# A minibinder against a *Bilophila wadsworthia* integrase

The surface covered by the binder was a spread of helices and loops, rich in arginine and broken by aromatic and nonpolar patches. It belonged to a tyrosine-type recombinase/integrase from *Bilophila wadsworthia*.

Target sequence: MAIRIRSGSRKKRYEVYWNNPFTGKRQSLYFSTEPEAEKEDALIKYRLKYEREWFVPESDDGATRKDKVNEPLESVYYMYLKERQFSKKSLHWQLTSMKVALSVFGNVPIGEITKQHIEKIKTFLSETGIKGTTVRGRLSVLRTVLRWAYRNGYLTRVPDMPEMPPADYEHIVPPTVEELERILAVSPPHLQRVIILGSQLGVRVGPSELFRLTWQDVDLARRVVRVPNAQKGAKTSWREVPIRNSLHAVFSEWKRIDLESGATFVVNWKGKPVQNVKTAWRTALEKAGVRRMRRYDLRHAFATEGMAVGIDPGTMASLMGHSSPLMLMKHYQHVMTKQKVAAVESLPHVDFAASLLKGNVTECVQRHVSKGKGATDKL

Starting binder, 68 residues: DLDADLSEEEQDHYLAQYMLQRLNANPDFRQFLDDHPEVNQDDPLEVVAAFAQFAAENGPEQFGEAFQ

Predicted structure:
Amino acid sequence: MAIRIRSGSRKKRYEVYWNNPFTGKRQSLYFSTEPEAEKEDALIKYRLKYEREWFVPESDDGATRKDKVNEPLESVYYMYLKERQFSKKSLHWQLTSMKVALSVFGNVPIGEITKQHIEKIKTFLSETGIKGTTVRGRLSVLRTVLRWAYRNGYLTRVPDMPEMPPADYEHIVPPTVEELERILAVSPPHLQRVIILGSQLGVRVGPSELFRLTWQDVDLARRVVRVPNAQKGAKTSWREVPIRNSLHAVFSEWKRIDLESGATFVVNWKGKPVQNVKTAWRTALEKAGVRRMRRYDLRHAFATEGMAVGIDPGTMASLMGHSSPLMLMKHYQHVMTKQKVAAVESLPHVDFAASLLKGNVTECVQRHVSKGKGATDKL
Amino acid sequence: DLDADLSEEEQDHYLAQYMLQRLNANPDFRQFLDDHPEVNQDDPLEVVAAFAQFAAENGPEQFGEAFQ
Repeated sequence: MAIRIRSGSRKKRYEVYWNNPFTGKRQSLYFSTEPEAEKEDALIKYRLKYEREWFVPESDDGATRKDKVNEPLESVYYMYLKERQFSKKSLHWQLTSMKVALSVFGNVPIGEITKQHIEKIKTFLSETGIKGTTVRGRLSVLRTVLRWAYRNGYLTRVPDMPEMPPADYEHIVPPTVEELERILAVSPPHLQRVIILGSQLGVRVGPSELFRLTWQDVDLARRVVRVPNAQKGAKTSWREVPIRNSLHAVFSEWKRIDLESGATFVVNWKGKPVQNVKTAWRTALEKAGVRRMRRYDLRHAFATEGMAVGIDPGTMASLMGHSSPLMLMKHYQHVMTKQKVAAVESLPHVDFAASLLKGNVTECVQRHVSKGKGATDKL
Repeated sequence: DLDADLSEEEQDHYLAQYMLQRLNANPDFRQFLDDHPEVNQDDPLEVVAAFAQFAAENGPEQFGEAFQ
């Protein structure tokens, strides 16, 4: 690639030319002045090194089916990427998946790709110790590019896929109701509030959400809590989470106690805000004689019970403040307050009576939370 | 370290790992992943968010069934 001065009396006598990296054909642009040509030559060189997708031919450029089935994999892959217009993060995943395929069996014509080529990718990735979920993901990208190629006339048939490896996600066991009750029974008052709210509201445990709650955020008359949205890029700075009847009684008692101490924050230690509870959590687990688990597993207990009673994903995402950029927010912006209330009220009760017998809240909570369980509330 | 502090983003990743553990046994979820290569399967948050959006557009009960 270079700049050439064209012969004759042409107005645009400066030619910038290069070989297209996908077709091998010479391409040219013409300019009236040398500075214009030099600027464009520099831009072409930059794009050849860093933005190769700029050179991808249009999918409907008049190519015959014979020419299309001979199109190299990299070219077809970039045509697919150009049409789909992935986000920056998704594009990186796509490009990495393409590079794996190219490294394993080369930039072969799209019509020559077979199940055996695809099996080589699976074998290569598996032998390098890559997680089964990543192997599945890489193979799924290639499958979709091949399906796109078929729909666009670059293939006459989609090659068969090899058997997909199983996903090997970390095995996470959420706390059971029994485990939570045992931990609560030996927990100090501030940790009891963390356990109850973390498992009942589905909030992020820590200073980003739960430890920021103040009594101004708790509307007992409307039976809602304003939880700050800690997710970056959220359109709103907070979300409303309904308070179930049993939790309303607990909040009422905690508020009464905290007015006496002057505490502003819902989670407090002797009226003072809390930064973390990790030492108290570890100690409570040891005293309770339960397995090791994270305080962040409290949200998993909320999620598990919500899914078990059939709460829809839109309502769950709205309650937990969990959304992808823009798409989920549009759908869930209209989740009605009564849907949230019904979902929260459908969750199984955790018997807090045994744990609450250790604090000032115990006697009032028994009156509001555990109807007909007076004898067992002292457990 | 089970006692370590998690940032808000790390907590979301941890929740998403749990949700993916439950979803991965479901053929409808596996079919969703096969049909949506734009989703970065190394990012649990992106996978869960994308599937929740898909379920919302195509019948919310599919998402609940996928967790069974």

All structures and binding effects described here were computed rather than measured. Each variant was built on, and compared with, the best design so far, called the incumbent. Edited positions always belong to the binder.

## Q11->V

Carrying Q11->V, the binder was predicted to be far weaker than the incumbent. In helix 1, Q11 had hydrogen-bonded to the backbone of target V205 and rested against target Y296. Valine's side chain cannot form that bond, a plausible cause, although the variant gave no reliable pose to inspect. The edit was dropped.

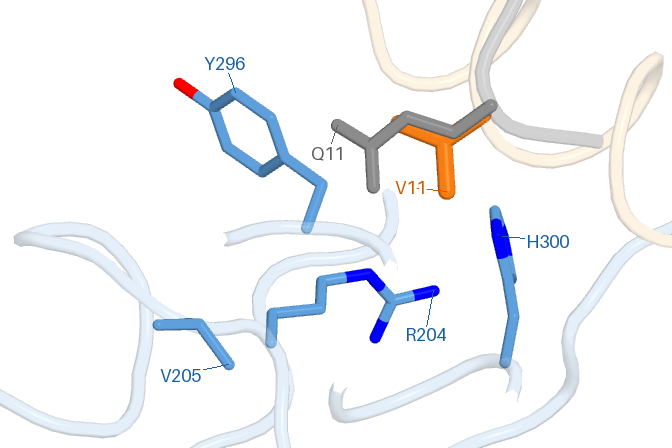
Q11->V, with the old side chain gray, the new one orange, and target R204, V205, Y296 and H300 blue. Only one of the repeated predictions is pictured each time, with dashes for its possible hydrogen bonds; the discussion ignores those that don't recur across predictions.

## D42->Q

Variant D42->Q had a predicted affinity similar to the incumbent's. Aspartate and glutamine both lay against target W93, suggesting that this loop contact needed no charge. D42 stayed.

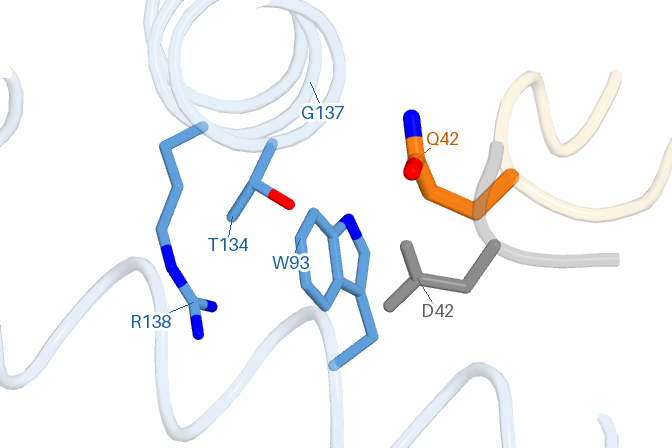
D42->Q with target W93, T134, G137 and R138.

## M19->F

With M19->F, predicted binding improved greatly. Methionine had found no steady partner from helix 1, whereas phenylalanine nestled against target A303, P325, L326 and M329. The rigid ring probably filled this nonpolar patch better than a flexible chain. The pose also shifted, bringing binder L45 and V48 against target L328 and M329, while binder N24 and D42 left target Y169 and W93. This variant became the incumbent.

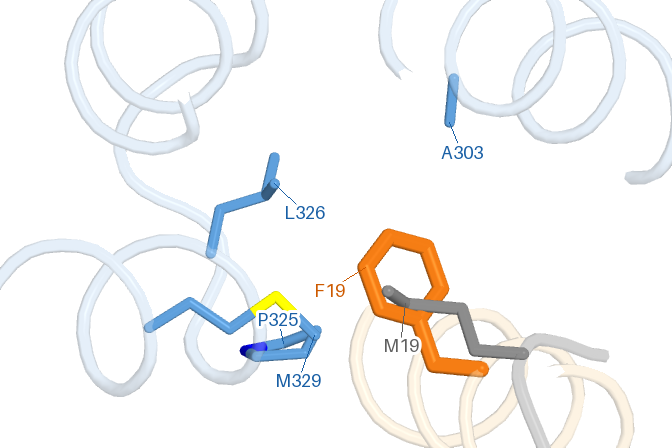
M19->F with target A303, P325, L326 and M329, the old binder overlaid on the new pose.

## S7->P/A52->G/E57->D

The binder was altered by S7->P/A52->G/E57->D, and its modelled grip stayed about the same. Loop position 7 had no stable contact in either form. In helix 3, glycine only grazed target Y332, where alanine had packed, and position 57 lost its faint touch on target D377 and L379. These contacts seemed to matter little, and the edits were set aside.

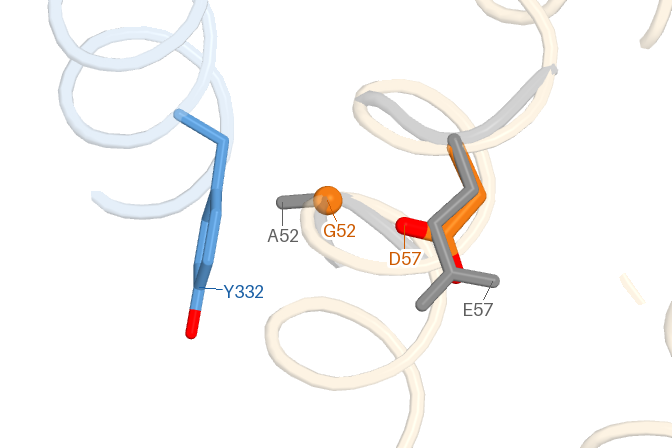
E57->D and A52->G with target Y332, the old binder overlaid on the new pose.

## E57->Y

The computed verdict on E57->Y was neutral for binding. Glutamate had merely brushed target D377 and L379, and tyrosine found no lasting partner, so the ring apparently had nothing to cover. The incumbent stood.

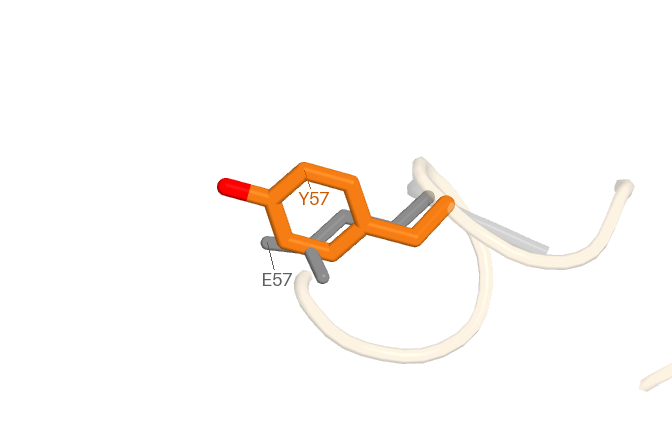
E57->Y, the old binder overlaid on the new pose.

## L20->A

In the model, L20->A appeared to leave the binder better at binding the target. Leucine had no steady contact in the incumbent, and alanine only skimmed target Y169. However, binder N24, one turn along helix 1, regained its packing on Y169, while binder D3 and Q41 settled against target R282 and T133. Removing bulk may have let other residues seat better. The edit was carried forward.

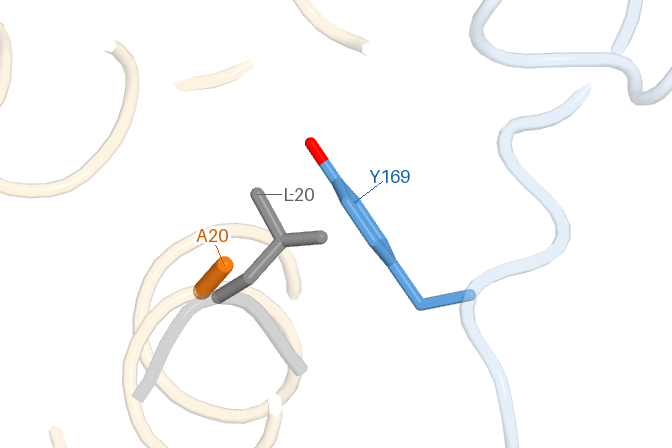
L20->A with target Y169, the old binder overlaid on the new pose.

## Y18->L

Carrying Y18->L, the binder was expected to be weaker than the incumbent. Leucine preserved this helix 1 position's packing against target I172, P174 and H300 but lost the hydrogen bond to target T304. Binder D12 also lost its bond to target S323. Nonpolar contact alone seemed a poor substitute for a hydroxyl-bearing ring, and Y18 stayed.

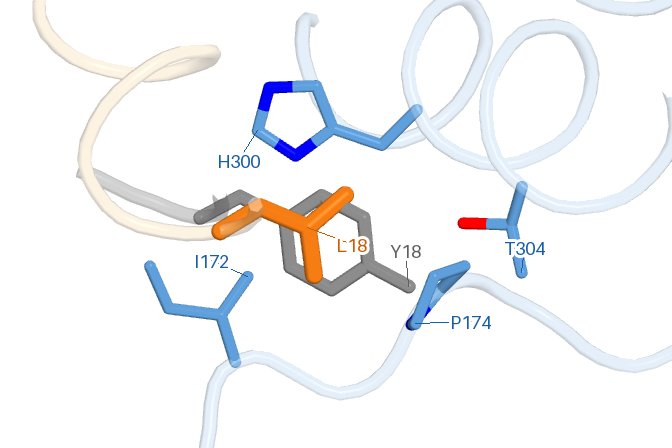
Y18->L with target I172, P174, H300 and T304.

## L33->F

For variant L33->F, computed affinity was close to the incumbent's. Leucine in helix 2 had scarcely reached target S140 and Y169, and phenylalanine held no steady contact. Neighbouring binder D34 traded its salt bridge with target R136 for one with R143, perhaps an even exchange. The edit was not kept.

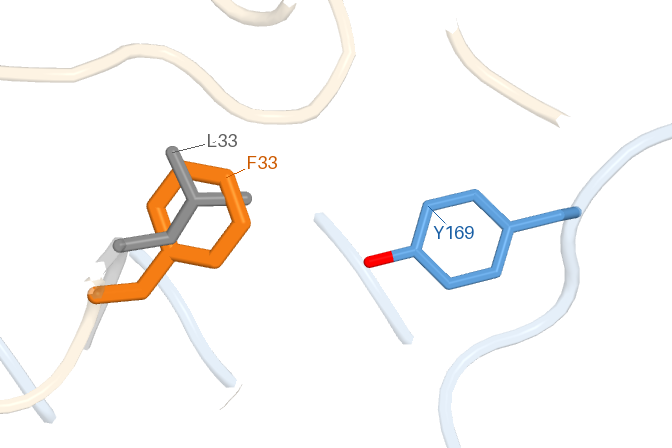
L33->F with target Y169.

## Y14->E/D35->A/Q68->I

Under Y14->E/D35->A/Q68->I, predicted binding suffered. In helix 1, Y14 had lain among target I172, R294, Y296, D297 and H300, hydrogen-bonding to D297. Glutamate replaced all this with salt bridges to target K131 and R294. Alanine at 35 gave up a salt bridge to target R143, and isoleucine at 68 still touched target A308 but no longer bonded to its backbone. Losing the ring was a likely cost, though no edit was tested alone. All were dropped.

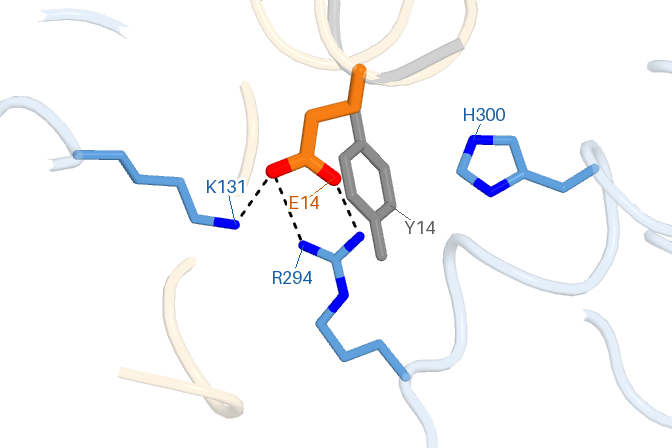
Y14->E with target K131, R294 and H300, the old binder overlaid on the new pose.

## D34->A

The edit D34->A greatly loosened the binder's modelled grip. From helix 2, aspartate had formed a salt bridge with target R136 and backbone hydrogen bonds with target S140 and R143. Alanine kept only glancing contact with the latter two, suggesting that so small a side chain left the helix poorly seated. D34 was retained.

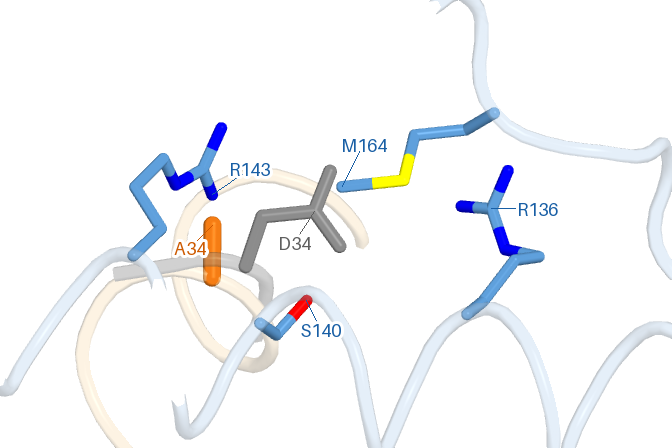
D34->A with target R136, S140, R143 and M164.

## L23->F/N40->R/G64->V

The predicted verdict on L23->F/N40->R/G64->V was stabilizing for binding. In helix 1, F23 reached target M329, where leucine had lacked a steady partner. In helix 4, V64 packed against target A308, which glycine had hardly touched. Loop residue 40 lay against target W93 before and after. Added nonpolar contact plausibly helped, but the credit could not be divided. All three edits entered the incumbent.

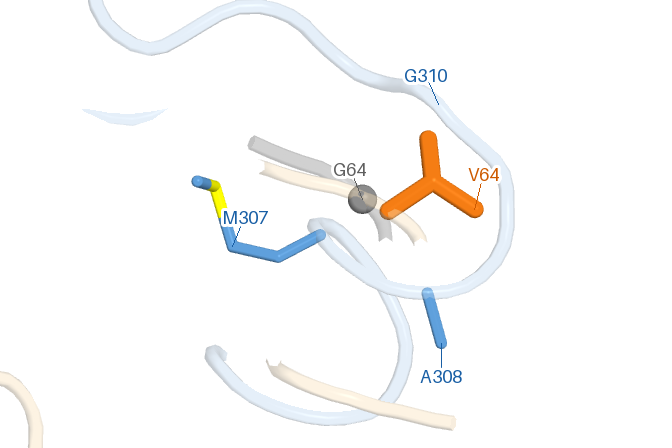
G64->V with target M307, A308 and G310.

## Q11->E/D42->F/V47->W

In the model, Q11->E/D42->F/V47->W left the binder far worse at binding. E11 kept glutamine's contacts with target R204, V205 and Y296. F42 lost aspartate's packing on target T133 and T134 and its hydrogen bond to T134, only brushing target R143. In helix 3, W47, like valine, made marginal contact. The pose shifted, and binder D12 lost contacts with target S323 and S324. The bulky rings may have displaced the binder, though a cost from the new charge could not be excluded. The incumbent stood.

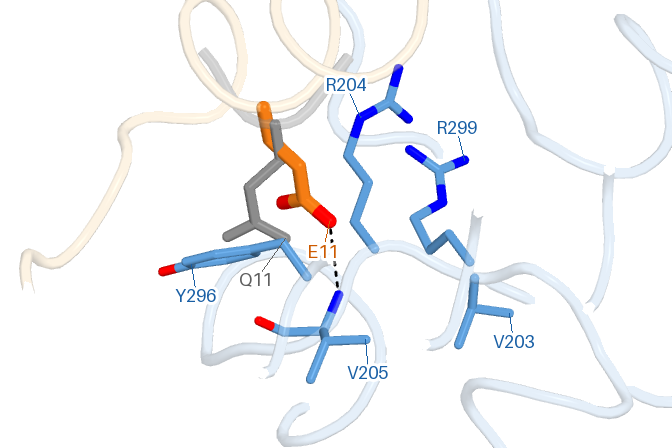
Q11->E with target V203, R204, V205, Y296 and R299, the old binder overlaid on the new pose.

## L6->M/N24->S/D42->N

Carrying L6->M/N24->S/D42->N, the binder was predicted to bind much like the incumbent. M6 preserved the packing and backbone hydrogen bond with target Y296. S24 stayed against target Y169 and added a hydrogen bond, while N42 kept the bond to target T134 and moved its packing to target W93. The replacements apparently did much the same work, and none was adopted.

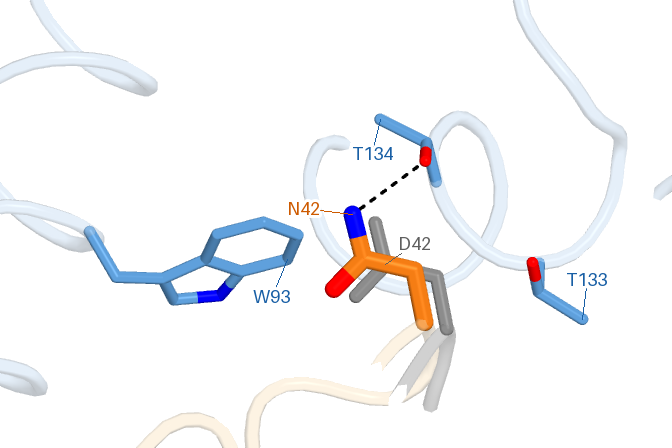
D42->N with target W93, T133 and T134.

## L45->F

Variant L45->F roughly matched the incumbent in predicted affinity. From helix 3, both side chains lay against target S324, P325 and L328, so leucine seemed large enough for this patch. It stayed.

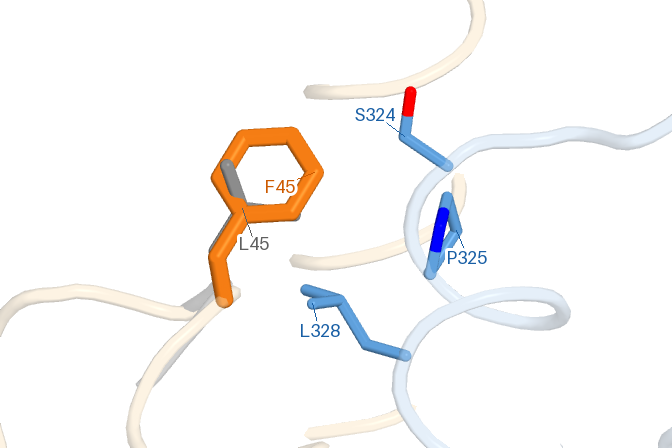
L45->F with target S324, P325 and L328.

## D34->L

With D34->L, computed binding was essentially unaffected. Leucine lost the salt bridge to target R136 but, unlike alanine, kept the backbone hydrogen bonds to target S140 and R143, and it packed against target S140 and M164. Packing could apparently stand in for charge here. The incumbent kept D34.

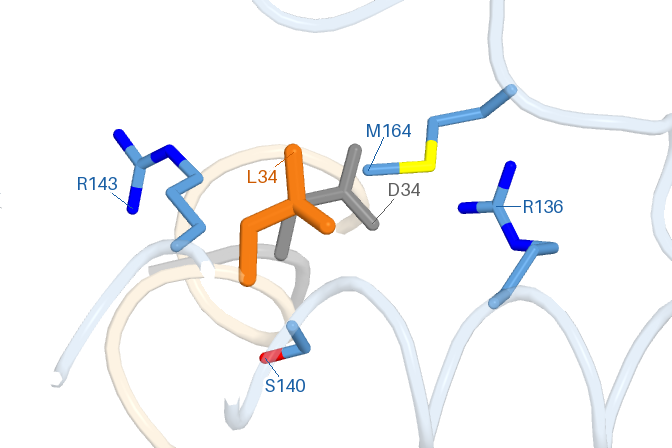
D34->L with target R136, S140, R143 and M164.

## E46->Y

The binder was altered by E46->Y, which left its predicted grip about as it was. Glutamate in helix 3 had no steady partner in the incumbent. Tyrosine leaned against target K89, but the added contact brought no evident benefit, and the edit was not kept.

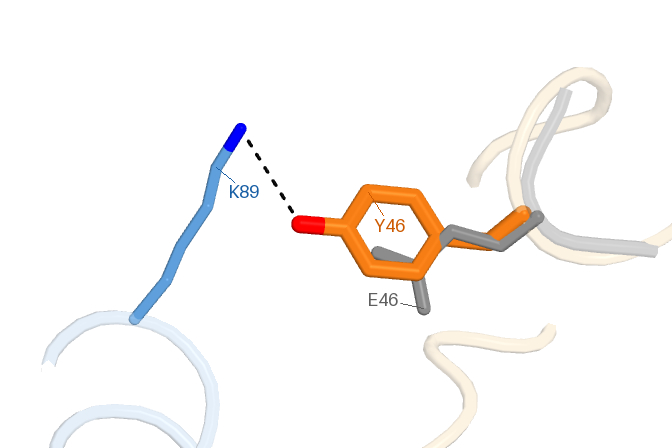
E46->Y with target K89.

## The resulting design

The best design carried M19->F/L20->A/L23->F/N40->R/G64->V and was predicted to bind far better than the start.

Final sequence: DLDADLSEEEQDHYLAQYFAQRFNANPDFRQFLDDHPEVRQDDPLEVVAAFAQFAAENGPEQFVEAFQ

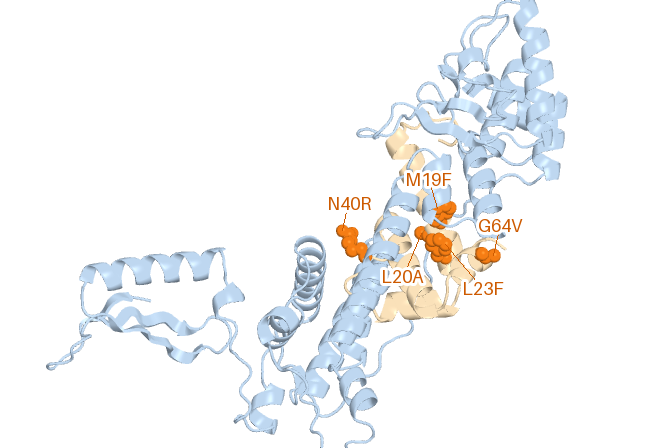
The final complex, with the target pale blue, the binder pale orange, and side chains that differ from the start as orange spheres.

## What this target wanted from a binder

The predictions favored an interface built around binder helix 1: glutamine at 11 to bond with the target backbone, tyrosines at 14 and 18 to combine packing with hydrogen bonds, phenylalanine at 19 on the nonpolar patch, and a small residue at 20. Binder D3, D5 and D12 faced target arginines, although they were never varied. Position 34 suited either aspartate or leucine, both of which preserved its backbone hydrogen bonds. F23, R40 and V64 were favored as a group, and position 42 tolerated polar side chains.

The predictions disfavored valine at 11, leucine at 18 and alanine at 34, along with the combinations that removed the ring at 14 or put large aromatics at 42 and 47. Aromatic rings at 33, 45, 46 and 57 offered no clear gain, so bulk seemed useful mainly where a nonpolar patch on the target remained unfilled.